User: Which surface of the target does this minibinder cover? The target is an SKP1-like protein from Trifolium: MSERFADITKTISVDDVDTISVHKMNSKMLEMVLEYCKNVKHNSGLMTDVELKDWIAQFLDVDPKTLLDLLTSACYMKVDSLMKLTWSKIDGMIKGKTPEEISEIFGAADN

The starting binder is: SRAALLDQLLDAQERLRGASTADEIFEALIEIFRVVVEIFEELDDDDDDDEDTRRTRRRARALYESMERWREERRRRRQ

The predicted pose of the binder on its target:
């Protein structure tokens, strides 16, 4: 793989994606991961740290099942910082909760 | 074996989507979190690890182990 393209696409692993992951990823989740990369990797000089943190907080303000889908998509695309951020939010939602409370959080859409 | 872990993660998420009882939901979540822990532990941990990355791996394993303890405790009470 070209070093120049590998550097540009490091947040998106093309080799890992083109065999299995593309067909298994929701196109909406793919767009979300790409939007994250655009705003975090390409806009480092356009936003202050506070503006970026605020954008990330709003970007992750989604329901628990969407957070799980986003986590999975970030894993497929090897976007480590997004993996850590989505996991941190999930951990905060469920730490200290009972199994019944956790099941309710992730099962509500199934009712 | 990254591809195998990702396949397991997708299978566990399908289980969650098909789960209808609290027990089924909890079991699917344990499987999802187990795979996530294995993925975090496969992340590069050379000398470039920052504290945020190490903290994230520790918290992920702690959460998964907490859920396993709850599952084991629940099994004991039902016997």
């Amino acid at each position: 793989m070209s070093e120049r393209f590998a550097d540009i696409t490091k947040t998106i692993s093309v080799d890992d994606v083109d065999t299995i992951s593309v067909h298994k990823m929701n196109s909406k989740m793919l767009e979300m991961v790409l939007e994250y990369c655009k705003n975090v990797k390409h806009n480092s000089g356009l936003m202050t740290d506070v503006e970026l943190k605020d954008w990330i907080a709003q970007f992750l303000d989604v329901d628990p099942k969407t957070l799980l889908d986003l986590l999975t998509s970030a894993c497929y695309m090897k976007v480590d910082s997004l993996m850590k951020l989505t996991w941190s939010k999930i951990d905060g939602m469920i730490k200290g909760k009972t199994p019944e409370e956790i099941s309710e959080i992730f099962g509500a859409a199934d009712n | 074996s990254r591809a195998a872990l990702l396949d397991q993660l997708l299978d566990a998420q399908e289980r969650l989507r098909g789960a209808s009882t609290a027990d089924e939901i909890f079991e699917a979540l344990i499987e999802i979190f187990r795979v996530v822990v294995e993925i975090f532990e496969e992340l590069d941990d050379d000398d470039d690890d920052d504290e945020d990355t190490r903290r994230t791996r520790r918290r992920a394993r702690a959460l998964y182990e907490s859920m396993e303890r709850w599952r084991e405790e629940r099994r004991r009470r039902r016997q």

Reply: Its three helices cover a largely helical surface running from target Leu68 to Phe106, where nonpolar residues such as Trp87 and Ile94 lie among charged ones such as Asp69, Lys84 and Asp91. All structures and binding effects here come from computation, with nothing measured. Each round is compared with the reference, the best design so far.

User: Round one makes the binder swaps Ala3Leu + Ala19Arg + Leu63Met. What happens?

Reply: Predicted binding is weaker. In the third helix, Met63 meets target Trp87, Asp91 and Ile94 just as leucine does, while Leu3 and the loop residue Arg19 add almost nothing. Binder Trp70 loses touch with target Thr98, but the contacts offer no clear explanation.

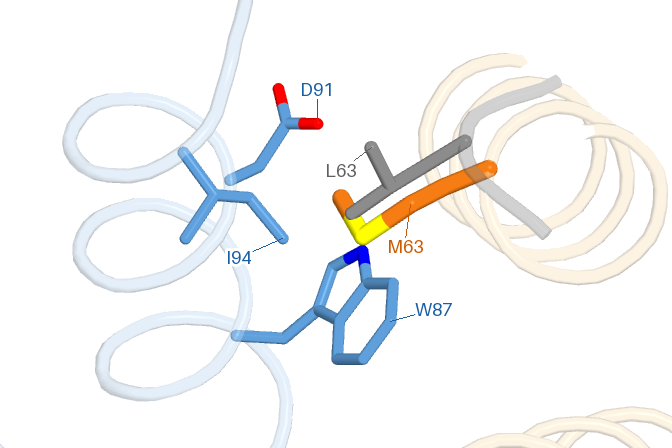
Leu63Met beside target Trp87, Asp91 and Ile94, with the old side chain gray, the new one orange and target residues blue. The close-ups each come from a single predicted structure, whose polar contacts are dashed; the text counts only contacts that most of the models share.

User: What about Arg2Ala + Leu6Phe + Leu9Phe + Ala22Met?

Reply: The predicted effect is negative. In the first helix, Phe6 trades target Cys75 for Thr72, Phe9 spreads from Thr72 onto Leu71 and Cys75, and Ala2 leaves Lys78. Met22 adds contacts around target Ser103. Covering more surface is not enough, perhaps because the rings fit this helix pairing less well than leucines.

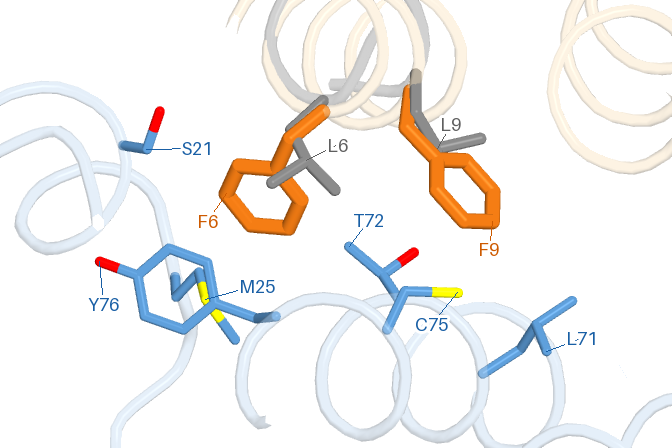
Leu6Phe + Leu9Phe near target Leu71, Thr72, Cys75 and Tyr76.

User: And Gln13Phe + Phe33Val + Ile39Asn?

Reply: This is predicted to be severely damaging. Phe13 cannot make glutamine's hydrogen bonds to target Asp69, Thr72 and the Leu68 backbone. In the second helix, the short Val33 keeps target Trp87 but loses Ile90 and Ile94, and polar Asn39 only grazes Cys75, where isoleucine sits snugly. Any of these losses could contribute.

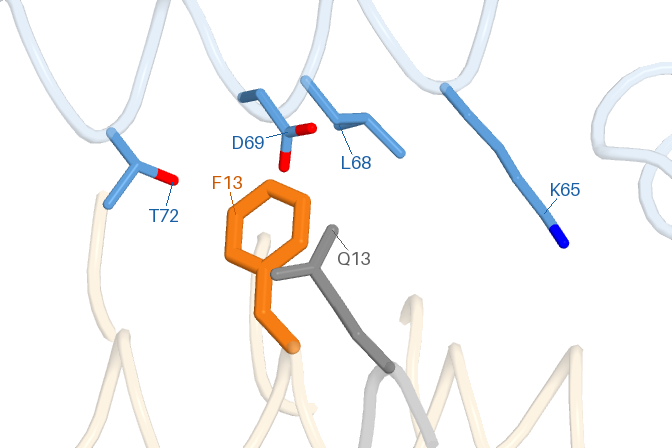
Gln13Phe near target Leu68, Asp69 and Thr72.

User: How does Leu10Ile + Arg17Lys + Arg74Leu fare?

Reply: Predicted binding is stronger, and this design becomes the reference. Leu74, late in the third helix, rests against target Pro99, which arginine only brushes; a nonpolar side chain plausibly suits the proline ring. Ile10 moves from target Lys24 and Tyr76 to His23, and Lys17 lacks arginine's salt bridge to Asp69 in this model. The swaps arrive together, so none can take the credit.

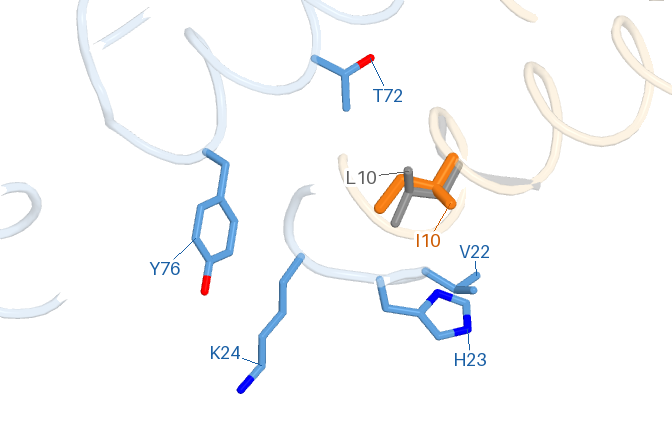
Leu10Ile near target His23, Lys24 and Tyr76.

User: Next is Glu14Asp + Phe33Met + Asp45Ala + Ser66Glu.

Reply: It is predicted to be advantageous, and all four swaps join the reference. Glu66 reaches the backbone of target Gly96 with a hydrogen bond that serine does not make. Met33 keeps target Trp87 and Ile94 while giving up Ile90, and binder Met67 now meets Ile94 and Ile102. A flexible methionine may let its neighbours settle closer. Positions 14 and 45 have no lasting target contact before or after.

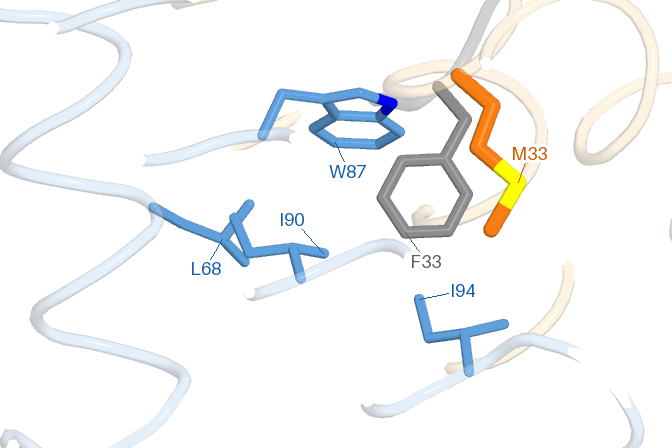
Phe33Met near target Trp87, Ile90 and Ile94.

User: What does Leu6Arg + Leu9Thr + Trp70Phe do?

Reply: Predicted binding is much weaker. Arg6 forms a salt bridge with target Asp18, but leaves Cys75 and brings positive charge near Lys78. Thr9 still touches Thr72. Phe70 keeps Pro99 but loses Thr98 and, lacking tryptophan's ring NH, the hydrogen bond to the Lys97 backbone. The binder shifts, and the bridge that Lys17 makes with target Asp69 in the current reference breaks.

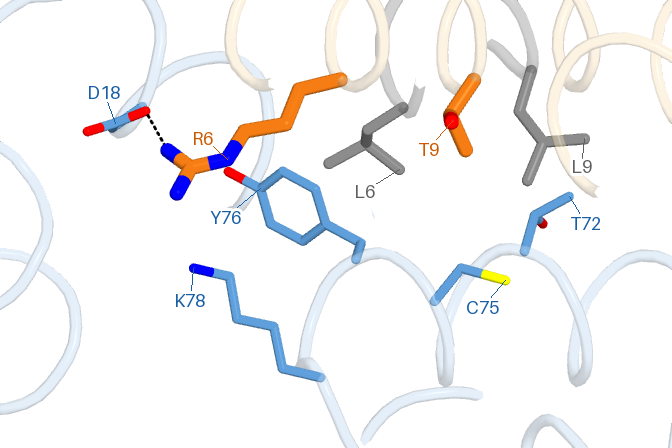
Leu6Arg + Leu9Thr near target Asp18, Thr72, Cys75, Tyr76 and Lys78.

User: And Ile25Lys + Leu29Pro + Met33Val + Leu43Met, all in the second helix?

Reply: The predicted effect is negative. Pro29 gives up target Phe106 for Pro99, Ile102 and Ser103, and proline tends to distort a helix. Val33 loses Ile94 and hardly reaches Trp87. Lys25 stays by Ser103 and Ala108, while Met43 extends from Asp80 to Met83 and Lys84. The binder moves, possibly because its central nonpolar face is disturbed.

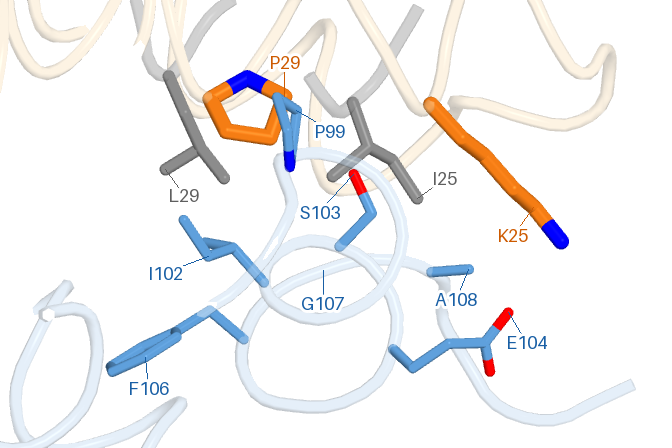
Ile25Lys + Leu29Pro near target Pro99, Ile102, Ser103, Phe106 and Ala108.

User: What follows from Leu6Ser + Leu9Gln + Val36Phe + Leu63Tyr?

Reply: A strongly negative predicted effect. Ser6 loses target Cys75, and Gln9 puts a polar group against Thr72. Phe36 reaches beyond Trp87 to Leu71, Cys75 and Met83, while Tyr63 exchanges Asp91 and Lys95 for Trp87 and a hydrogen bond to the Ile94 backbone. Binder Met33 loses Ile94, so the new rings may crowd out existing packing.

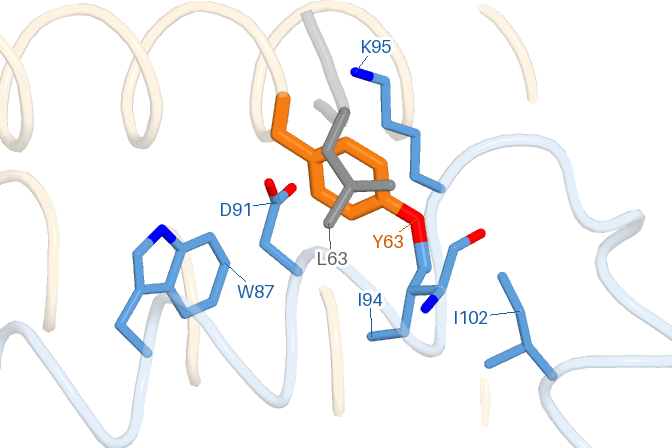
Leu63Tyr near target Trp87, Asp91, Ile94 and Lys95.

User: How about Gln13Leu + Leu43Met + Leu63Thr?

Reply: This is predicted to be tolerated, with binding about level, and the reference stays. Leu13 gives up glutamine's hydrogen bonds but lies against target Leu68 and Asp69. Thr63 hydrogen-bonds to Asp91 while keeping Ile94 and Lys95, and Met43 adds Met83. Either the bonds at position 13 are dispensable or the gains offset them.

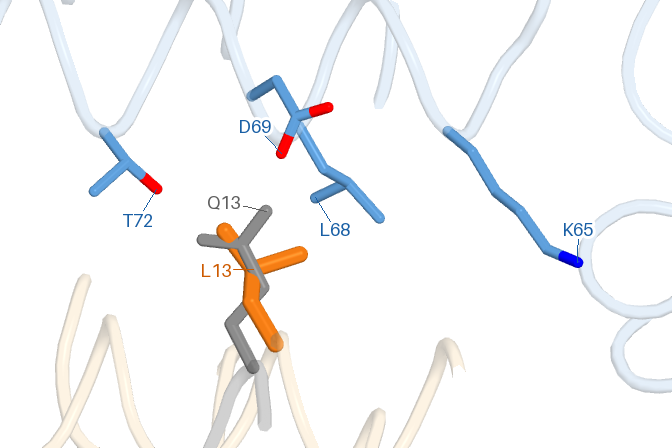
Gln13Leu near target Leu68, Asp69 and Thr72.

User: Then Ala22Leu + Leu63His + Leu74Ile?

Reply: Predicted binding is far weaker. The local contacts hardly explain it: Leu22 keeps the backbone hydrogen bond to target Ser103, His63 retains leucine's partners and hydrogen-bonds to Asp91, and Ile74 still meets Pro99. Elsewhere, binder Asp52 loses its salt bridge to Lys84 and Glu66 its bond to Gly96, suggesting a less well seated third helix.

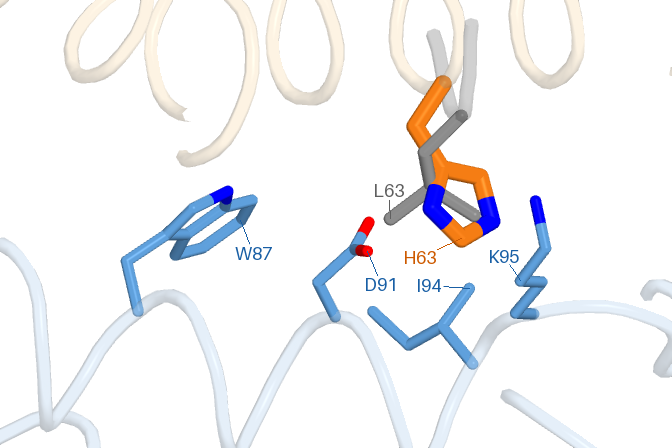
Leu63His near target Asp91, Ile94 and Lys95.

User: What comes of Leu9Gly + Leu63Tyr + Met67Phe?

Reply: The combination is predicted to be highly damaging. Gly9 has no side chain to cover target Thr72, and glycine favors helices poorly. Tyr63 gains Trp87 and a hydrogen bond to Asp91 but leaves Lys95, and Phe67 keeps Ile102 without Ile94. The binder shifts, and its first helix loses links to Asp69, Thr72 and Cys75.

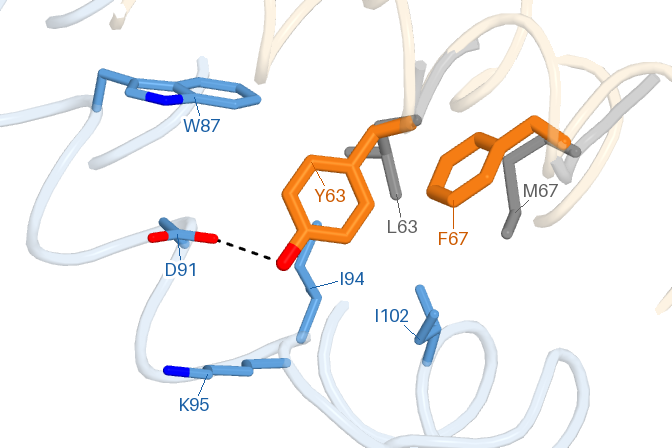
Leu63Tyr + Met67Phe near target Trp87, Asp91, Ile94 and Ile102, with the old binder laid onto the new pose.

User: And Arg2Lys + Leu9Phe + Glu66Asp?

Reply: Predicted binding is weaker. Asp66, one carbon shorter than glutamate, no longer reaches the target Gly96 backbone. Lys2 lies against the like-charged Lys78, whereas arginine only skims Asp80. Phe9 adds Leu71 to its Thr72 contact, but again the extra coverage comes without a net gain.

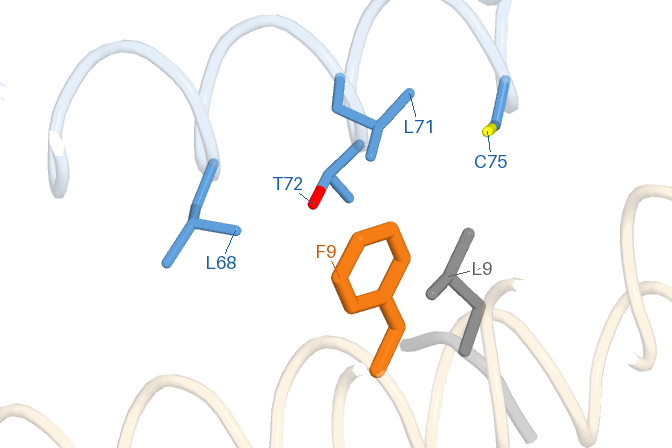
Leu9Phe near target Leu71 and Thr72.

User: What about Phe26Tyr + Thr53Asp + Ala60Gly + Leu74Val?

Reply: The predicted effect is large and negative. The shorter Val74 nearly loses target Pro99, though Tyr26 keeps it and adds Ile102. Asp53 replaces a hydrogen bond to Lys84 with a salt bridge, but binder Phe40, Asp50 and Thr56 all lose that lysine. Gly60, as marginal to Trp87 as alanine, may loosen the third helix.

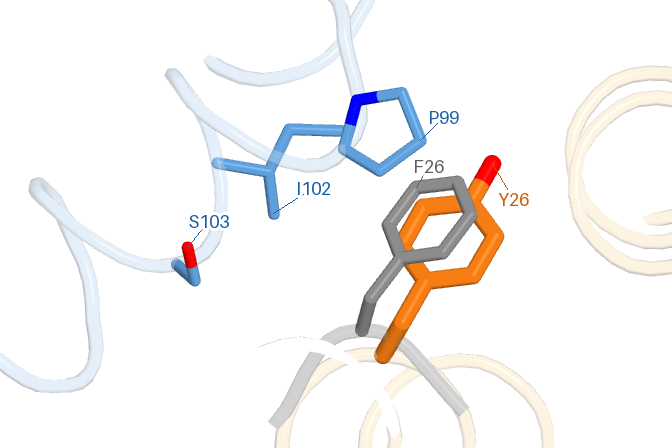
Phe26Tyr near target Pro99 and Ile102.

User: Ile10Leu + Met33Phe + Glu66Ser + Leu74Arg restores four starting residues. With what result?

Reply: Predicted binding is much weaker. Ser66 loses the bond to target Gly96, and Arg74 scarcely meets Pro99. Leu10 sits more firmly on Thr72 and Phe33 regains Ile90, but binder Met67 loses Ile94. This supports the four reference residues as a group without ranking them.

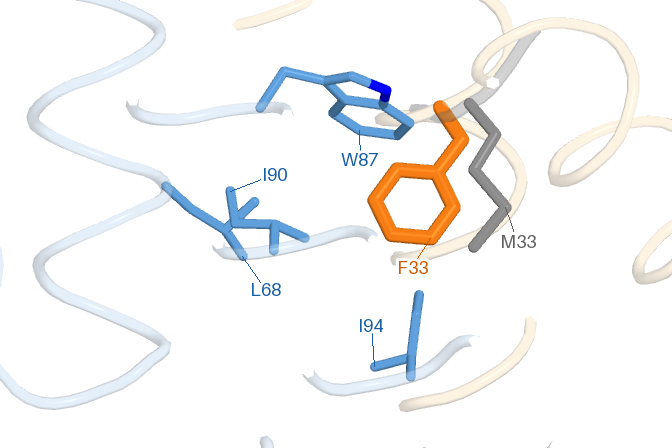
Met33Phe near target Trp87, Ile90 and Ile94.

User: How does Arg2Lys + Gln13Glu + Leu43Phe + Leu63Met do?

Reply: It is predicted to be damaging. Glu13 hydrogen-bonds to target Thr72 and Tyr76, but places a negative charge near Asp69, glutamine's former partner. Repulsion may help explain why the binder shifts and Lys17 loses its bridge. Phe43 moves from Asp80 to Lys78, Met63 trades Lys95 for Trp87, and Lys2 stays peripheral.

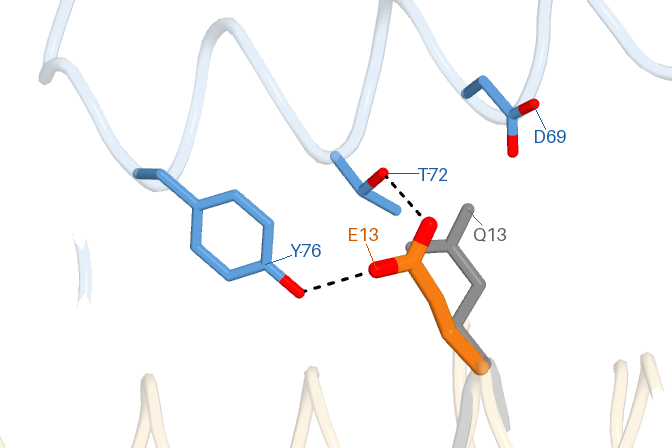
Gln13Glu near target Asp69, Thr72 and Tyr76, with the old binder laid onto the new pose.

User: And Asp7Arg + Lys17Arg + Leu63Arg?

Reply: These are predicted to be tolerated, leaving the reference in place. Arg17 bridges to target Asp69 as lysine does, and Arg7 newly touches Val17. Arg63 pairs its charge with Asp91 while still lying along Ile94 and Lys95. That may offset the loss of Glu66's hydrogen bond and of both binder methionines' contacts with Ile94.

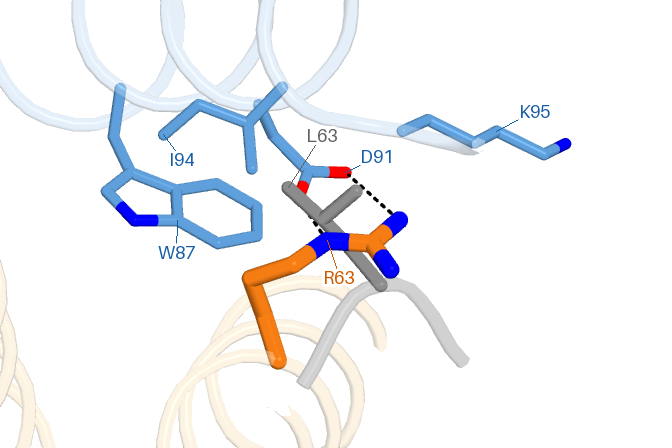
Leu63Arg near target Asp91, Ile94 and Lys95.

User: What about Leu9Ser + Gln13Leu + Leu74Met?

Reply: The predicted effect is negative. Ser9 replaces nonpolar contact with target Thr72 by a hydrogen bond, Leu13 again drops glutamine's bonds while staying by Leu68 and Asp69, and Met74 keeps Pro99. Since Leu13 also appears in a tolerated design, the smaller residue at position 9 is a reasonable suspect, though it is not isolated.

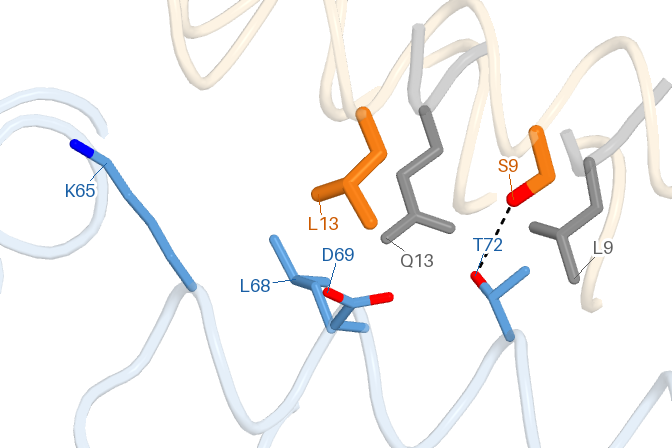
Gln13Leu + Leu9Ser near target Leu68, Asp69 and Thr72.

User: And Ile10His + Thr53Gln + Ala60Tyr + Met67Phe?

Reply: Predicted binding is far weaker. Gln53 loses threonine's hydrogen bond to target Lys84, Phe67 keeps Ile94 without Ile102, and Tyr60 gains no real hold on Trp87 despite its size. His10 turns to Lys24. The binder shifts and Gln13 leaves Leu68 and Asp69, perhaps in response to the added bulk.

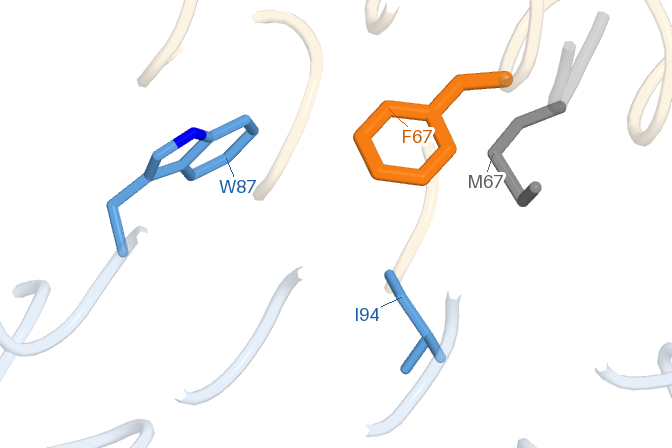
Met67Phe near target Trp87 and Ile94, with the old binder laid onto the new pose.

User: Which design is best overall?

Reply: The reference from round five, carrying Leu10Ile + Glu14Asp + Arg17Lys + Phe33Met + Asp45Ala + Ser66Glu + Arg74Leu. Its predicted binding is far stronger than the starting binder's, and its interface is modelled with confidence: SRAALLDQLIDAQDRLKGASTADEIFEALIEIMRVVVEIFEELDADDDDDEDTRRTRRRARALYEEMERWREELRRRRQ

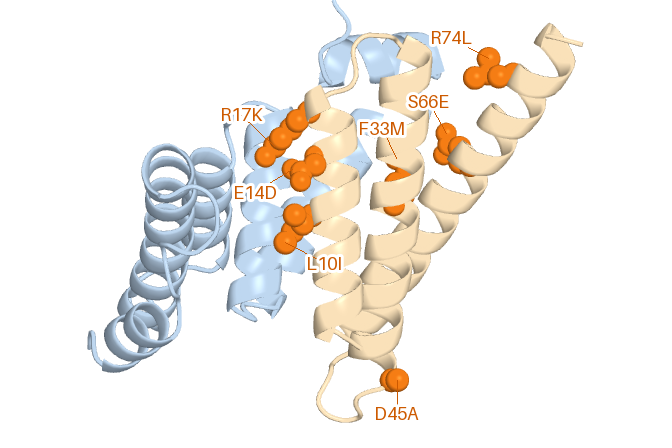
The final complex, with the target pale blue, the binder pale orange and side chains that differ from the start as orange spheres.

User: So what does this target want from a binder?

Reply: The predictions favor a nonpolar, mostly aliphatic face, though grouped swaps make each preference an inference. Binder Leu6 and Leu9 cover target Thr72, Cys75 and Tyr76. Met33, Val36, Phe40 and Met67 fill the patch formed by Met83, Trp87, Ile94 and Ile102, while Phe26, Trp70 and Leu74 gather around Pro99.

At the rim they favor polar groups with suitable reach: lysine or arginine at 17 for target Asp69, Asp50, Asp52 and Thr53 for Lys84, Arg59 for Asp91, and glutamate at 66 for the Gly96 backbone. Position 13 accepts glutamine or, in one combination, leucine. Position 63 accepts leucine, and threonine or arginine in tolerated combinations.

They disfavor designs with small, polar or aromatic replacements at 6 and 9, rings at 13, 63 or 67, valine at 33, proline or glycine within the helices, or negative charge beside target Asp69. Extra contacts at one position often fail to improve predicted binding when established ones are lost elsewhere.